Substitutions in a minibinder against Immunity protein 8

The surface covered by the binder was a stretch of β-sheet on Immunity protein 8, from the Rhizobium/Agrobacterium group, together with adjoining loops and part of a helix. It mixed acidic side chains with aromatic and aliphatic ones, and offered exposed backbone for hydrogen bonding.

Target sequence: MRAEIKSYSMVGGELANYWPDDPTDFCVGMDVTVGVIGGEGGDIFSFEVCSPKWFHKNRVDKPTFARHVLFVNEYDEAAIKLAVQQLVNSVFGETWDEIATTLARYMFWEFEDYDVSSPSA

Starting minibinder, 74 residues: MRVAIRFHRSARGERVANVTVERSPLERHRPADLREGDDDDEVRRRLLAFVREHADDPALLRDTARRLTLEDLR

Here is the predicted structure of the unmutated complex.
């Protein structure tokens, strides 16, 4: 079983319209919808795209783990998408949950904290 | 703090409302699962309950309830 990117999105806006005031000093939330190749639908995986300059100023005033962050020196939509595409192309598994669990090492999987023992949401 | 609501079909083919309560760039959401055949009022109640659980701001809850009433869940 292999995965493919279905779409990209952002919280609170359209990716096509996003440009940071300073492309070397920014942090923006981004989402990618990933599903099975040729399948209908996908799961949302979330991450932040941050410049190291922004992260240094805003996140590292004490020892801090970084989770679900893609570092880029300068905002470049095509480079960001290429990095995500390369990650998604690198994963495979027998089930979707195996693929999604692997992707969750890098991006926040929307069902990561979901209680699967509950029959309803 | 922000609340984003997005509707999609999961990789397993389920109708899902992804509800994001964003307290900070690194503090994110917990999705609500929508079952096929649920009516719109039940979905709205479930989504509001999720937002209430993860946000403690009455103004945000009121705004979210307004958006869900105006938002077509289809």
């Amino acid at each position: 079983m292999r995965a493919e990117i279905k779409s990209y999105s952002m919280v609170g806006g359209e990716l096509a319209n996003y440009w940071p005031d300073d492309p070397t000093d920014f942090c923006v939330g981004m989402d990618v919808t990933v599903g099975v190749i040729g399948g209908e639908g996908g799961d949302i995986f979330s991450f932040e795209v941050c410049s190291p300059k922004w992260f240094h100023k805003n996140r590292v005033d004490k020892p801090t783990f970084a989770r679900h962050v893609l570092f880029v020196n300068e905002y470049d939509e095509a480079a960001i998408k290429l990095a995500v595409q390369q990650l998604v192309n690198s994963v495979f598994g027998e089930t979707w949950d195996e693929i999604a669990t692997t992707l969750a090492r890098y991006m926040f999987w929307e069902f990561e904290d979901y209680d699967v023992s509950s029959p309803s949401a | 703090m922000r609340v984003a609501i997005r509707f999609h079909r999961s990789a397993r083919g389920e109708r899902v409302a992804n509800v994001t309560v964003e307290r900070s760039p690194l503090e994110r959401h917990r999705p609500a699962d929508l079952r096929e055949g649920d009516d719109d009022d039940e979905v709205r109640r479930r989504l509001l309950a999720f937002v209430r659980e993860h946000a403690d701001d009455p103004a945000l809850l009121r705004d979210t309830a307004r958006r869900l009433t105006l938002e077509d869940l289809r």

All structures and outcomes described here were computed, and none came from a measurement.

In the starting model, the binder's first strand made a backbone hydrogen bond from R9 to target G42. In the following loop, A11 lay against target G42 and W96, and R12 formed a salt bridge with target D97. Binder H8 and N18 each touched target I44 and hydrogen bonded to E110, while binder S10 and V16 rested on target F111. Binder R6 and R28 both paired with target D31.

The first step combined R23→E in the binder's second strand with E53→R in its first helix. The variant ranked about level with the start. Neither position held a lasting contact with the target before or after its charge was reversed, which probably explained the indifference. Binder R66 newly touched target D115, but the starting design remained the baseline, the best design so far.

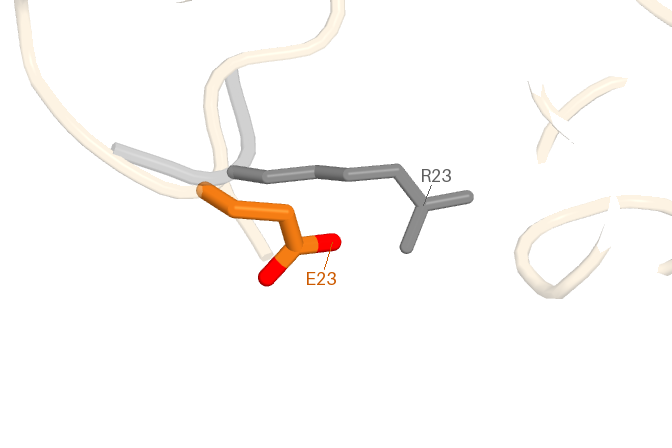
Binder R23→E, with the old side chain gray and the new one orange; target residues, blue in close-ups, are too distant to appear here. Here and below, any dashes link polar atoms that lie close in one sampled model; some don't hold up in repeat predictions, and the text doesn't count them.

Next came R6→T in the first strand and D33→P in the third, and the calculation had no real preference. Threonine gave up the salt bridge to target D31, and proline lay against target E110 and F111, whereas the aspartate had touched Y114. Binder N18 lost its hold on target I44 and E110, while new packing appeared at target V11, G29 and G41. Gains and losses may have cancelled, and neither substitution was kept.

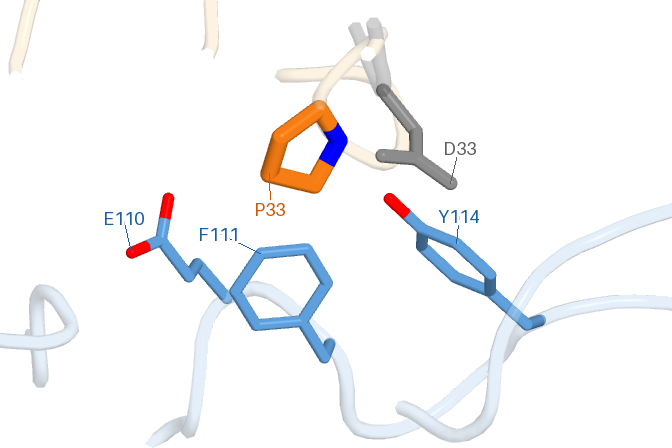
Binder D33→P with target E110, F111 and Y114, the old binder laid onto the new pose.

R2→M in the first strand and E22→D in the second left the ranking essentially unchanged. The arginine had only grazed target V11 and G12, and methionine made no persistent contact. Either acid at binder position 22 just brushed target V11. Little was at stake in this pose, and the baseline stood.

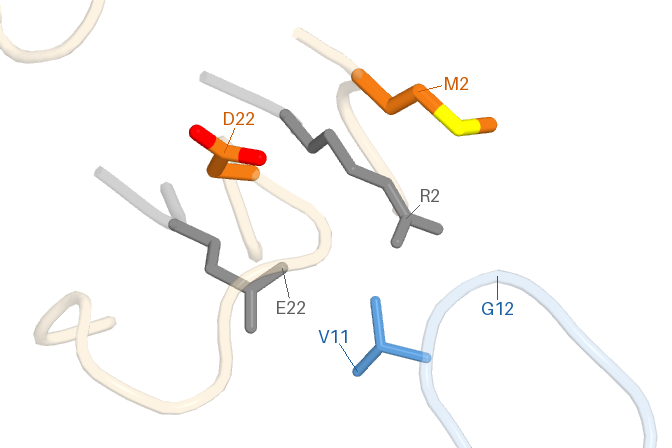
Binder R2→M and E22→D beside target V11 and G12.

R28→H, alone in the third strand, came out neither ahead nor behind in the prediction. Histidine retained neither the arginine's salt bridge with target D31 nor its packing against S46. These contacts seemed dispensable, perhaps because binder R6 also paired with that aspartate. The arginine stayed.

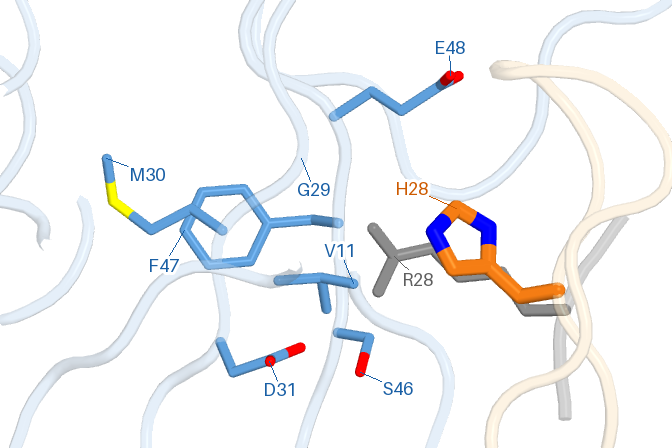
Binder R28→H near target residues including D31, S46 and E48.

With E27→R, also in the third strand, the design ranked much as before. The binder shifted on the target, but neither glutamate nor arginine found a steady partner there. Adding positive charge was not by itself enough on this acidic target, and the substitution was set aside.

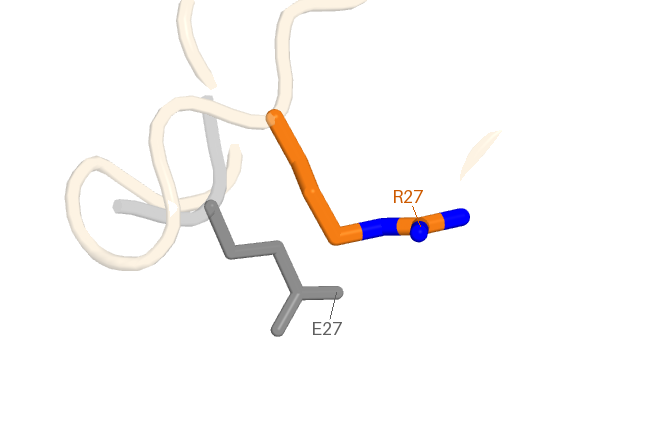
Binder E27→R, with no target residue near enough to be drawn.

The third-strand pair L26→F and R28→V roughly tied with the baseline. Leucine had lightly touched target E48 and V69, and the larger phenylalanine only skimmed E48. Valine, like histidine before it, lost the contacts with target D31 and S46. The new hydrophobic side chains apparently found nowhere to settle, and neither was carried forward.

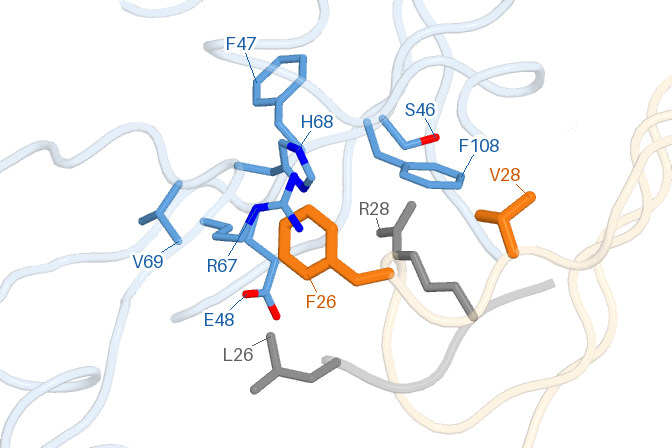
Binder L26→F and R28→V near target residues including S46, E48 and V69, the old binder laid onto the new pose.

A11→V, in the loop after the first strand, was made with D33→F in the third strand. This variant came out ahead in the prediction. The binder's new valine kept alanine's packing on target G42 and W96 and its backbone hydrogen bond to D43, and now packed against D43 as well. Phenylalanine lost the aspartate's contact with target Y114 and had no stable replacement in this model. Elsewhere, binder T20 met target V11, and binder R30 met target F108. Valine may have filled the space beside the tryptophan more fully, and removing an acid near target E110 may also have helped, but the effects were not separated. Both substitutions entered the baseline.

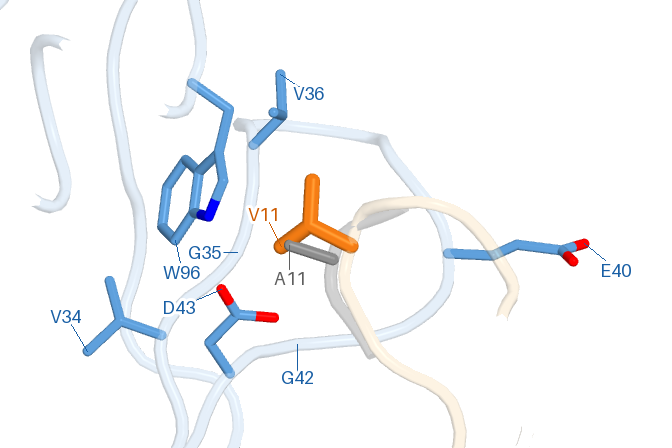
Binder A11→V among target residues including G42, D43 and W96.

E27→R was then tried with H29→Q on the same strand, and the pair was favored by the calculation. The pose shifted, and R27 now lay along target G29 and M30, hydrogen bonded to the backbone of M30 and F47, and formed a salt bridge with D31. Binder Q29 hydrogen bonded to target S46 and leaned on F108. Neither old side chain had engaged the target steadily. Binder P31 also gained target F111, while binder L26 and R30 left target W54 and F108, respectively. Arginine's length and branched hydrogen-bonding head suit a site where backbone carbonyls lie beside an acid. Since it had made no difference alone, any benefit presumably depended on the glutamine or the previous step. Both substitutions were kept.

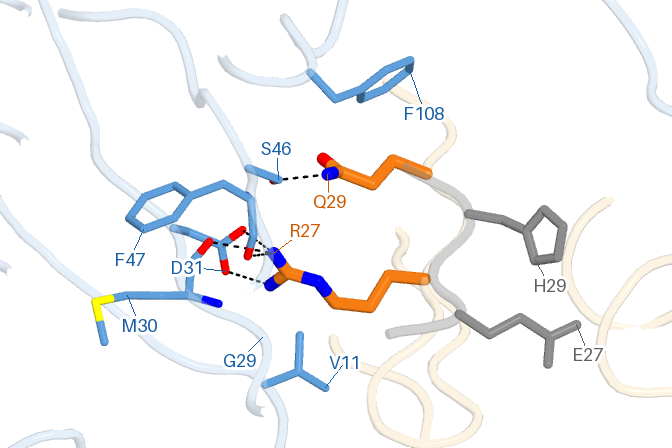
Binder E27→R and H29→Q with target residues including M30, D31, S46, F47 and F108, the old binder laid onto the new pose.

S10→N in the first strand, together with R28→H, gave a poorer predicted binder. Asparagine touched target F111 as serine had, and binder position 28 was by now disengaged with either side chain. Neighboring R27 lost its hydrogen bond to the backbone of target F47, although it gained packing on S46, and binder R46 reached target A121. The lost bond may have mattered, but the contacts at the substituted positions did not explain the decline. The pair was dropped.

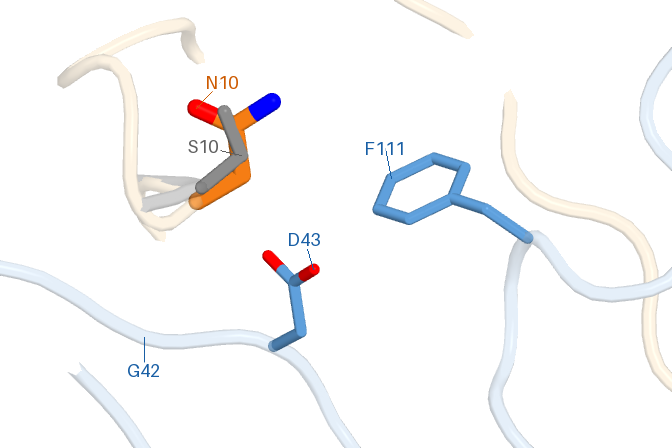
Binder S10→N beside target G42, D43 and F111.

The single substitution L26→E in the third strand ranked higher. Leucine had made only glancing contact with target E48, whereas glutamate formed a salt bridge with R59 on a target helix. The likely reason for the gain was that an underused hydrophobic side chain gave way to one with a charged partner. Although the target was acidic overall, this spot suited an acid on the binder. E26 joined the baseline.

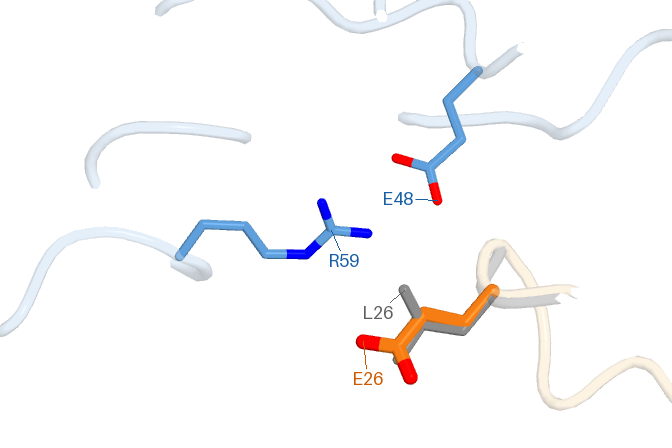
Binder L26→E with target E48 and R59.

S10→N returned alongside S24→P, in the loop between the second and third strands, and the design fell behind in the prediction. Asparagine again preserved the contact with target F111, and proline just reached target E48, where serine had held no contact. The adjacent binder P25 came away from target C27, V28 and E48 and touched R59 instead. Consecutive prolines may have constrained the loop unfavorably, though a cost from asparagine could not be excluded. Neither was retained.

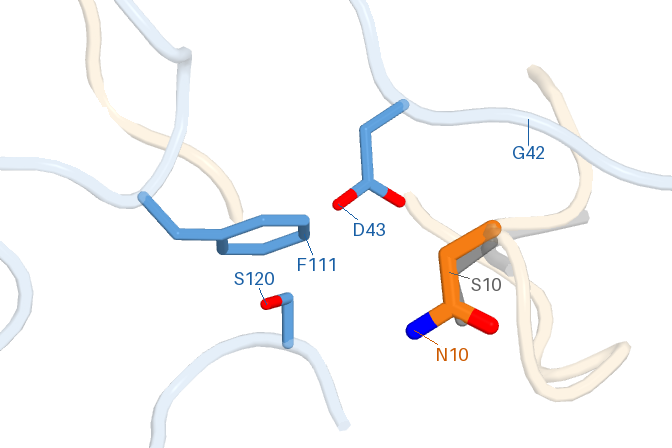
Binder S10→N with target G42, D43, F111 and S120.

The calculation disfavored E22→H in the second strand. Histidine still packed against target V11 and added a hydrogen bond to target E48, as did binder S24. However, binder P25 again moved off target C27 and V28 toward R59, and binder R27 traded packing on target G29 for S46. The new hydrogen bonds apparently did not compensate for the displaced packing, and E22 stayed.

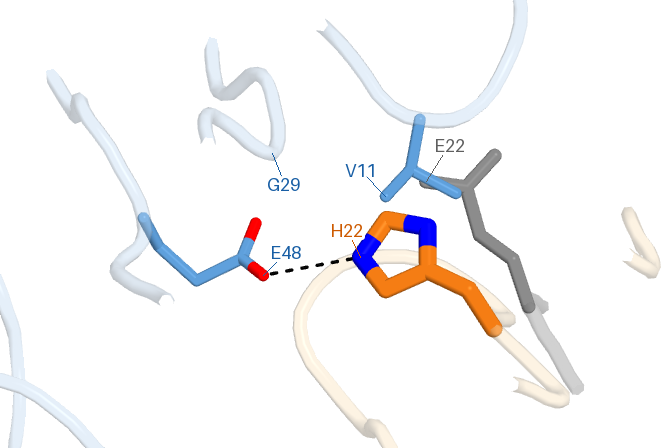
Binder E22→H with target V11, G29 and E48.

Combining R2→A with R23→E produced a design that ranked lower. In this baseline, binder R2 lay against target V11 and G12 and hydrogen bonded to the G12 backbone, and alanine could scarcely reach either residue. Binder position 23 remained out of contact, while H8 gained a hydrogen bond to the backbone of target G42. Losing R2 seemed the likelier cause, since it was more engaged than when methionine had replaced it, but the pair also made the binder more negative against an acidic target. The baseline was unchanged.

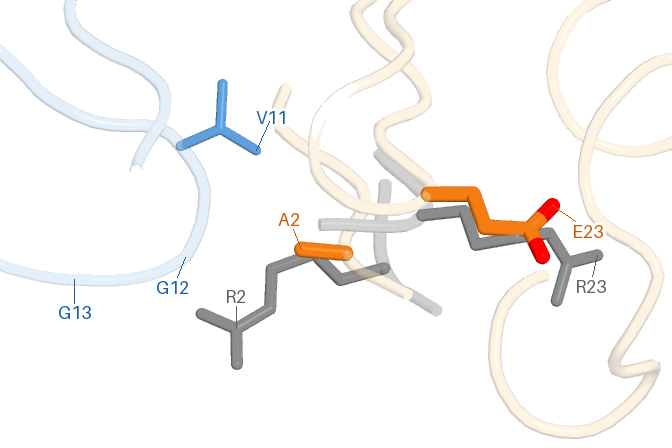
Binder R2→A and R23→E, with target V11, G12 and G13.

A step pairing S10→N with the loop substitution P25→G came out behind in the prediction. Proline had nestled against target C27, V28, E48 and W54, while glycine merely brushed C27, E48 and R59. Binder position 10 stayed on target F111, and binder R2 and R46 gained hydrogen bonds to the target backbone at V11 and S120, respectively. The loss of proline's packing was the most evident explanation, though this pair did not isolate it. Both substitutions were discarded.

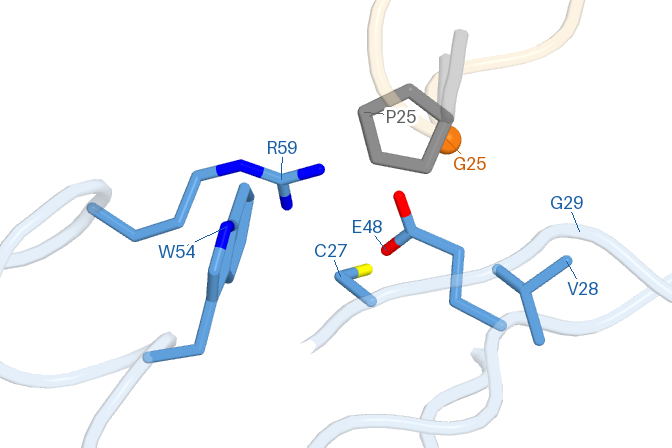
Binder P25→G facing target C27, V28, G29, E48, W54 and R59.

Q29→S and F33→I, both in the third strand, made no appreciable difference to the ranking. The shorter serine lost glutamine's hydrogen bond to target S46 and its contact with F108. Binder F33 had by now settled against target F111 and Y114, and isoleucine kept that packing while adding a backbone hydrogen bond to Y114. Binder R6 also gained a hydrogen bond to target S9. Either the glutamine contributed little or these gains offset its loss. The baseline kept Q29 and F33.

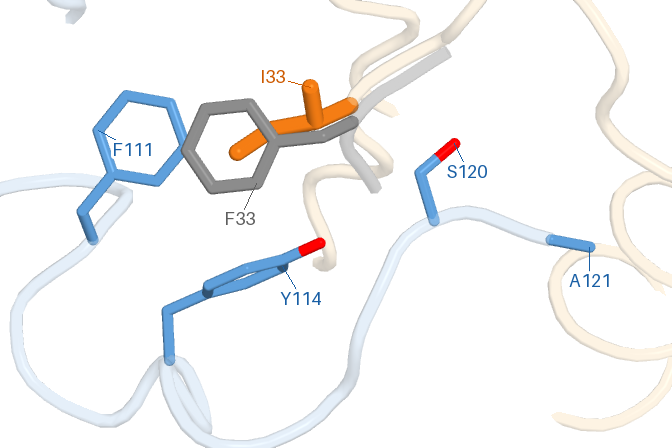
Binder F33→I with target F111, Y114, S120 and A121.

On its own, P25→G made a poorer predicted binder. The packing against target C27, V28, E48 and W54 gave way to faint contact with E48 and R59. Binder R27 also lost its hydrogen bond to the backbone of target F47, although binder R2 gained one to that of target V11. Glycine was therefore unfavorable even without S10→N, probably because proline supplied both a nonpolar surface and a stiffer loop. The proline stayed.

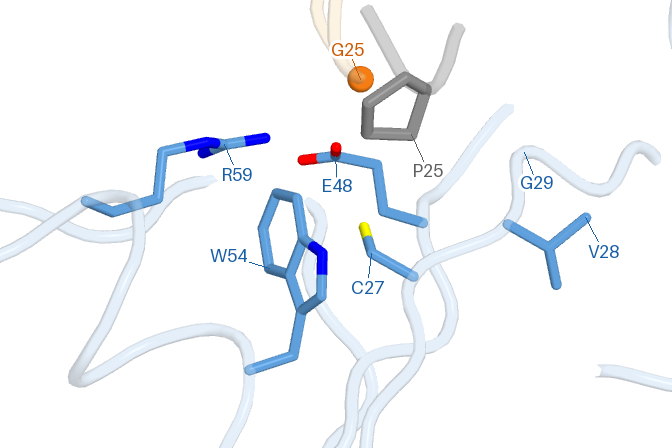
Binder P25→G near target residues including C27, V28, E48 and W54.

R2→S in the first strand was combined with R12→F in the loop that followed it, and the design ranked far lower. Binder R2 had held target V11 and G12, and binder R12 had paired with target D97. The variant could not be placed reliably on the target, so its contacts could not be interpreted. Serine lacks arginine's reach and phenylalanine cannot form a salt bridge, so separate anchors may have failed together, with the share of each unknown. Neither substitution was adopted.

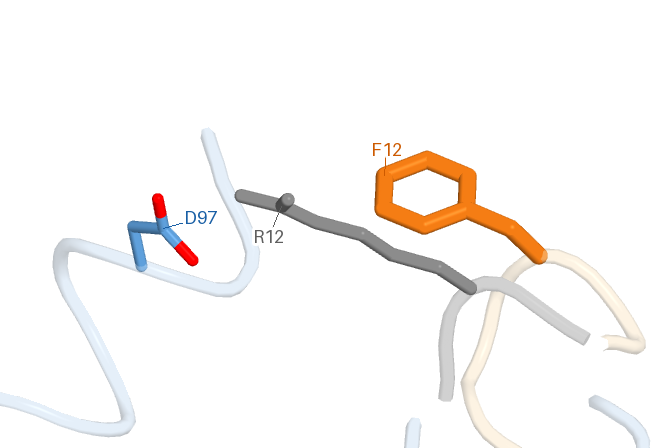
Binder R12→F with target D97, the variant laid onto the earlier design's pose.

The best design overall carried A11→V, L26→E, E27→R, H29→Q and D33→F. It ranked far higher than the start, and its interface was predicted with confidence.

Final sequence: MRVAIRFHRSVRGERVANVTVERSPERRQRPAFLREGDDDDEVRRRLLAFVREHADDPALLRDTARRLTLEDLR

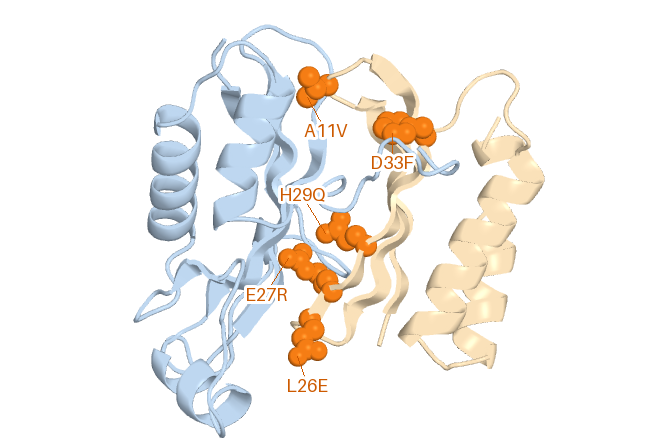
The whole final complex, with the target pale blue, the binder pale orange and the side chains that differ from the start as orange spheres.

Taken together, the predictions favored a binder that kept its original contacts along the first two strands and engaged the target more fully with the third. The retained contacts included the backbone pairing of R9 with target G42, polar H8 and N18 at target I44 and E110, small S10 and V16 on target F111, and positive R6 and R12 at target D31 and D97. Valine at binder position 11, beside target W96, was favored jointly with phenylalanine at 33, where isoleucine could also cover target F111 and Y114.

The clearest predicted preferences, each resting on a single substitution, were for proline over glycine at binder position 25, against target C27, V28 and W54, for an acid at 26, facing target R59, and for glutamate over histidine at 22. Arginine at binder position 27, reaching target D31 and the nearby backbone, was favored in company with glutamine at 29, which later seemed replaceable. The calculation disfavored variants that removed or displaced binder P25, even when they added hydrogen bonds. On the less certain evidence of paired substitutions, it also argued against asparagine at position 10, against shortening R2 once it had engaged the target, and against giving up the charge of R12.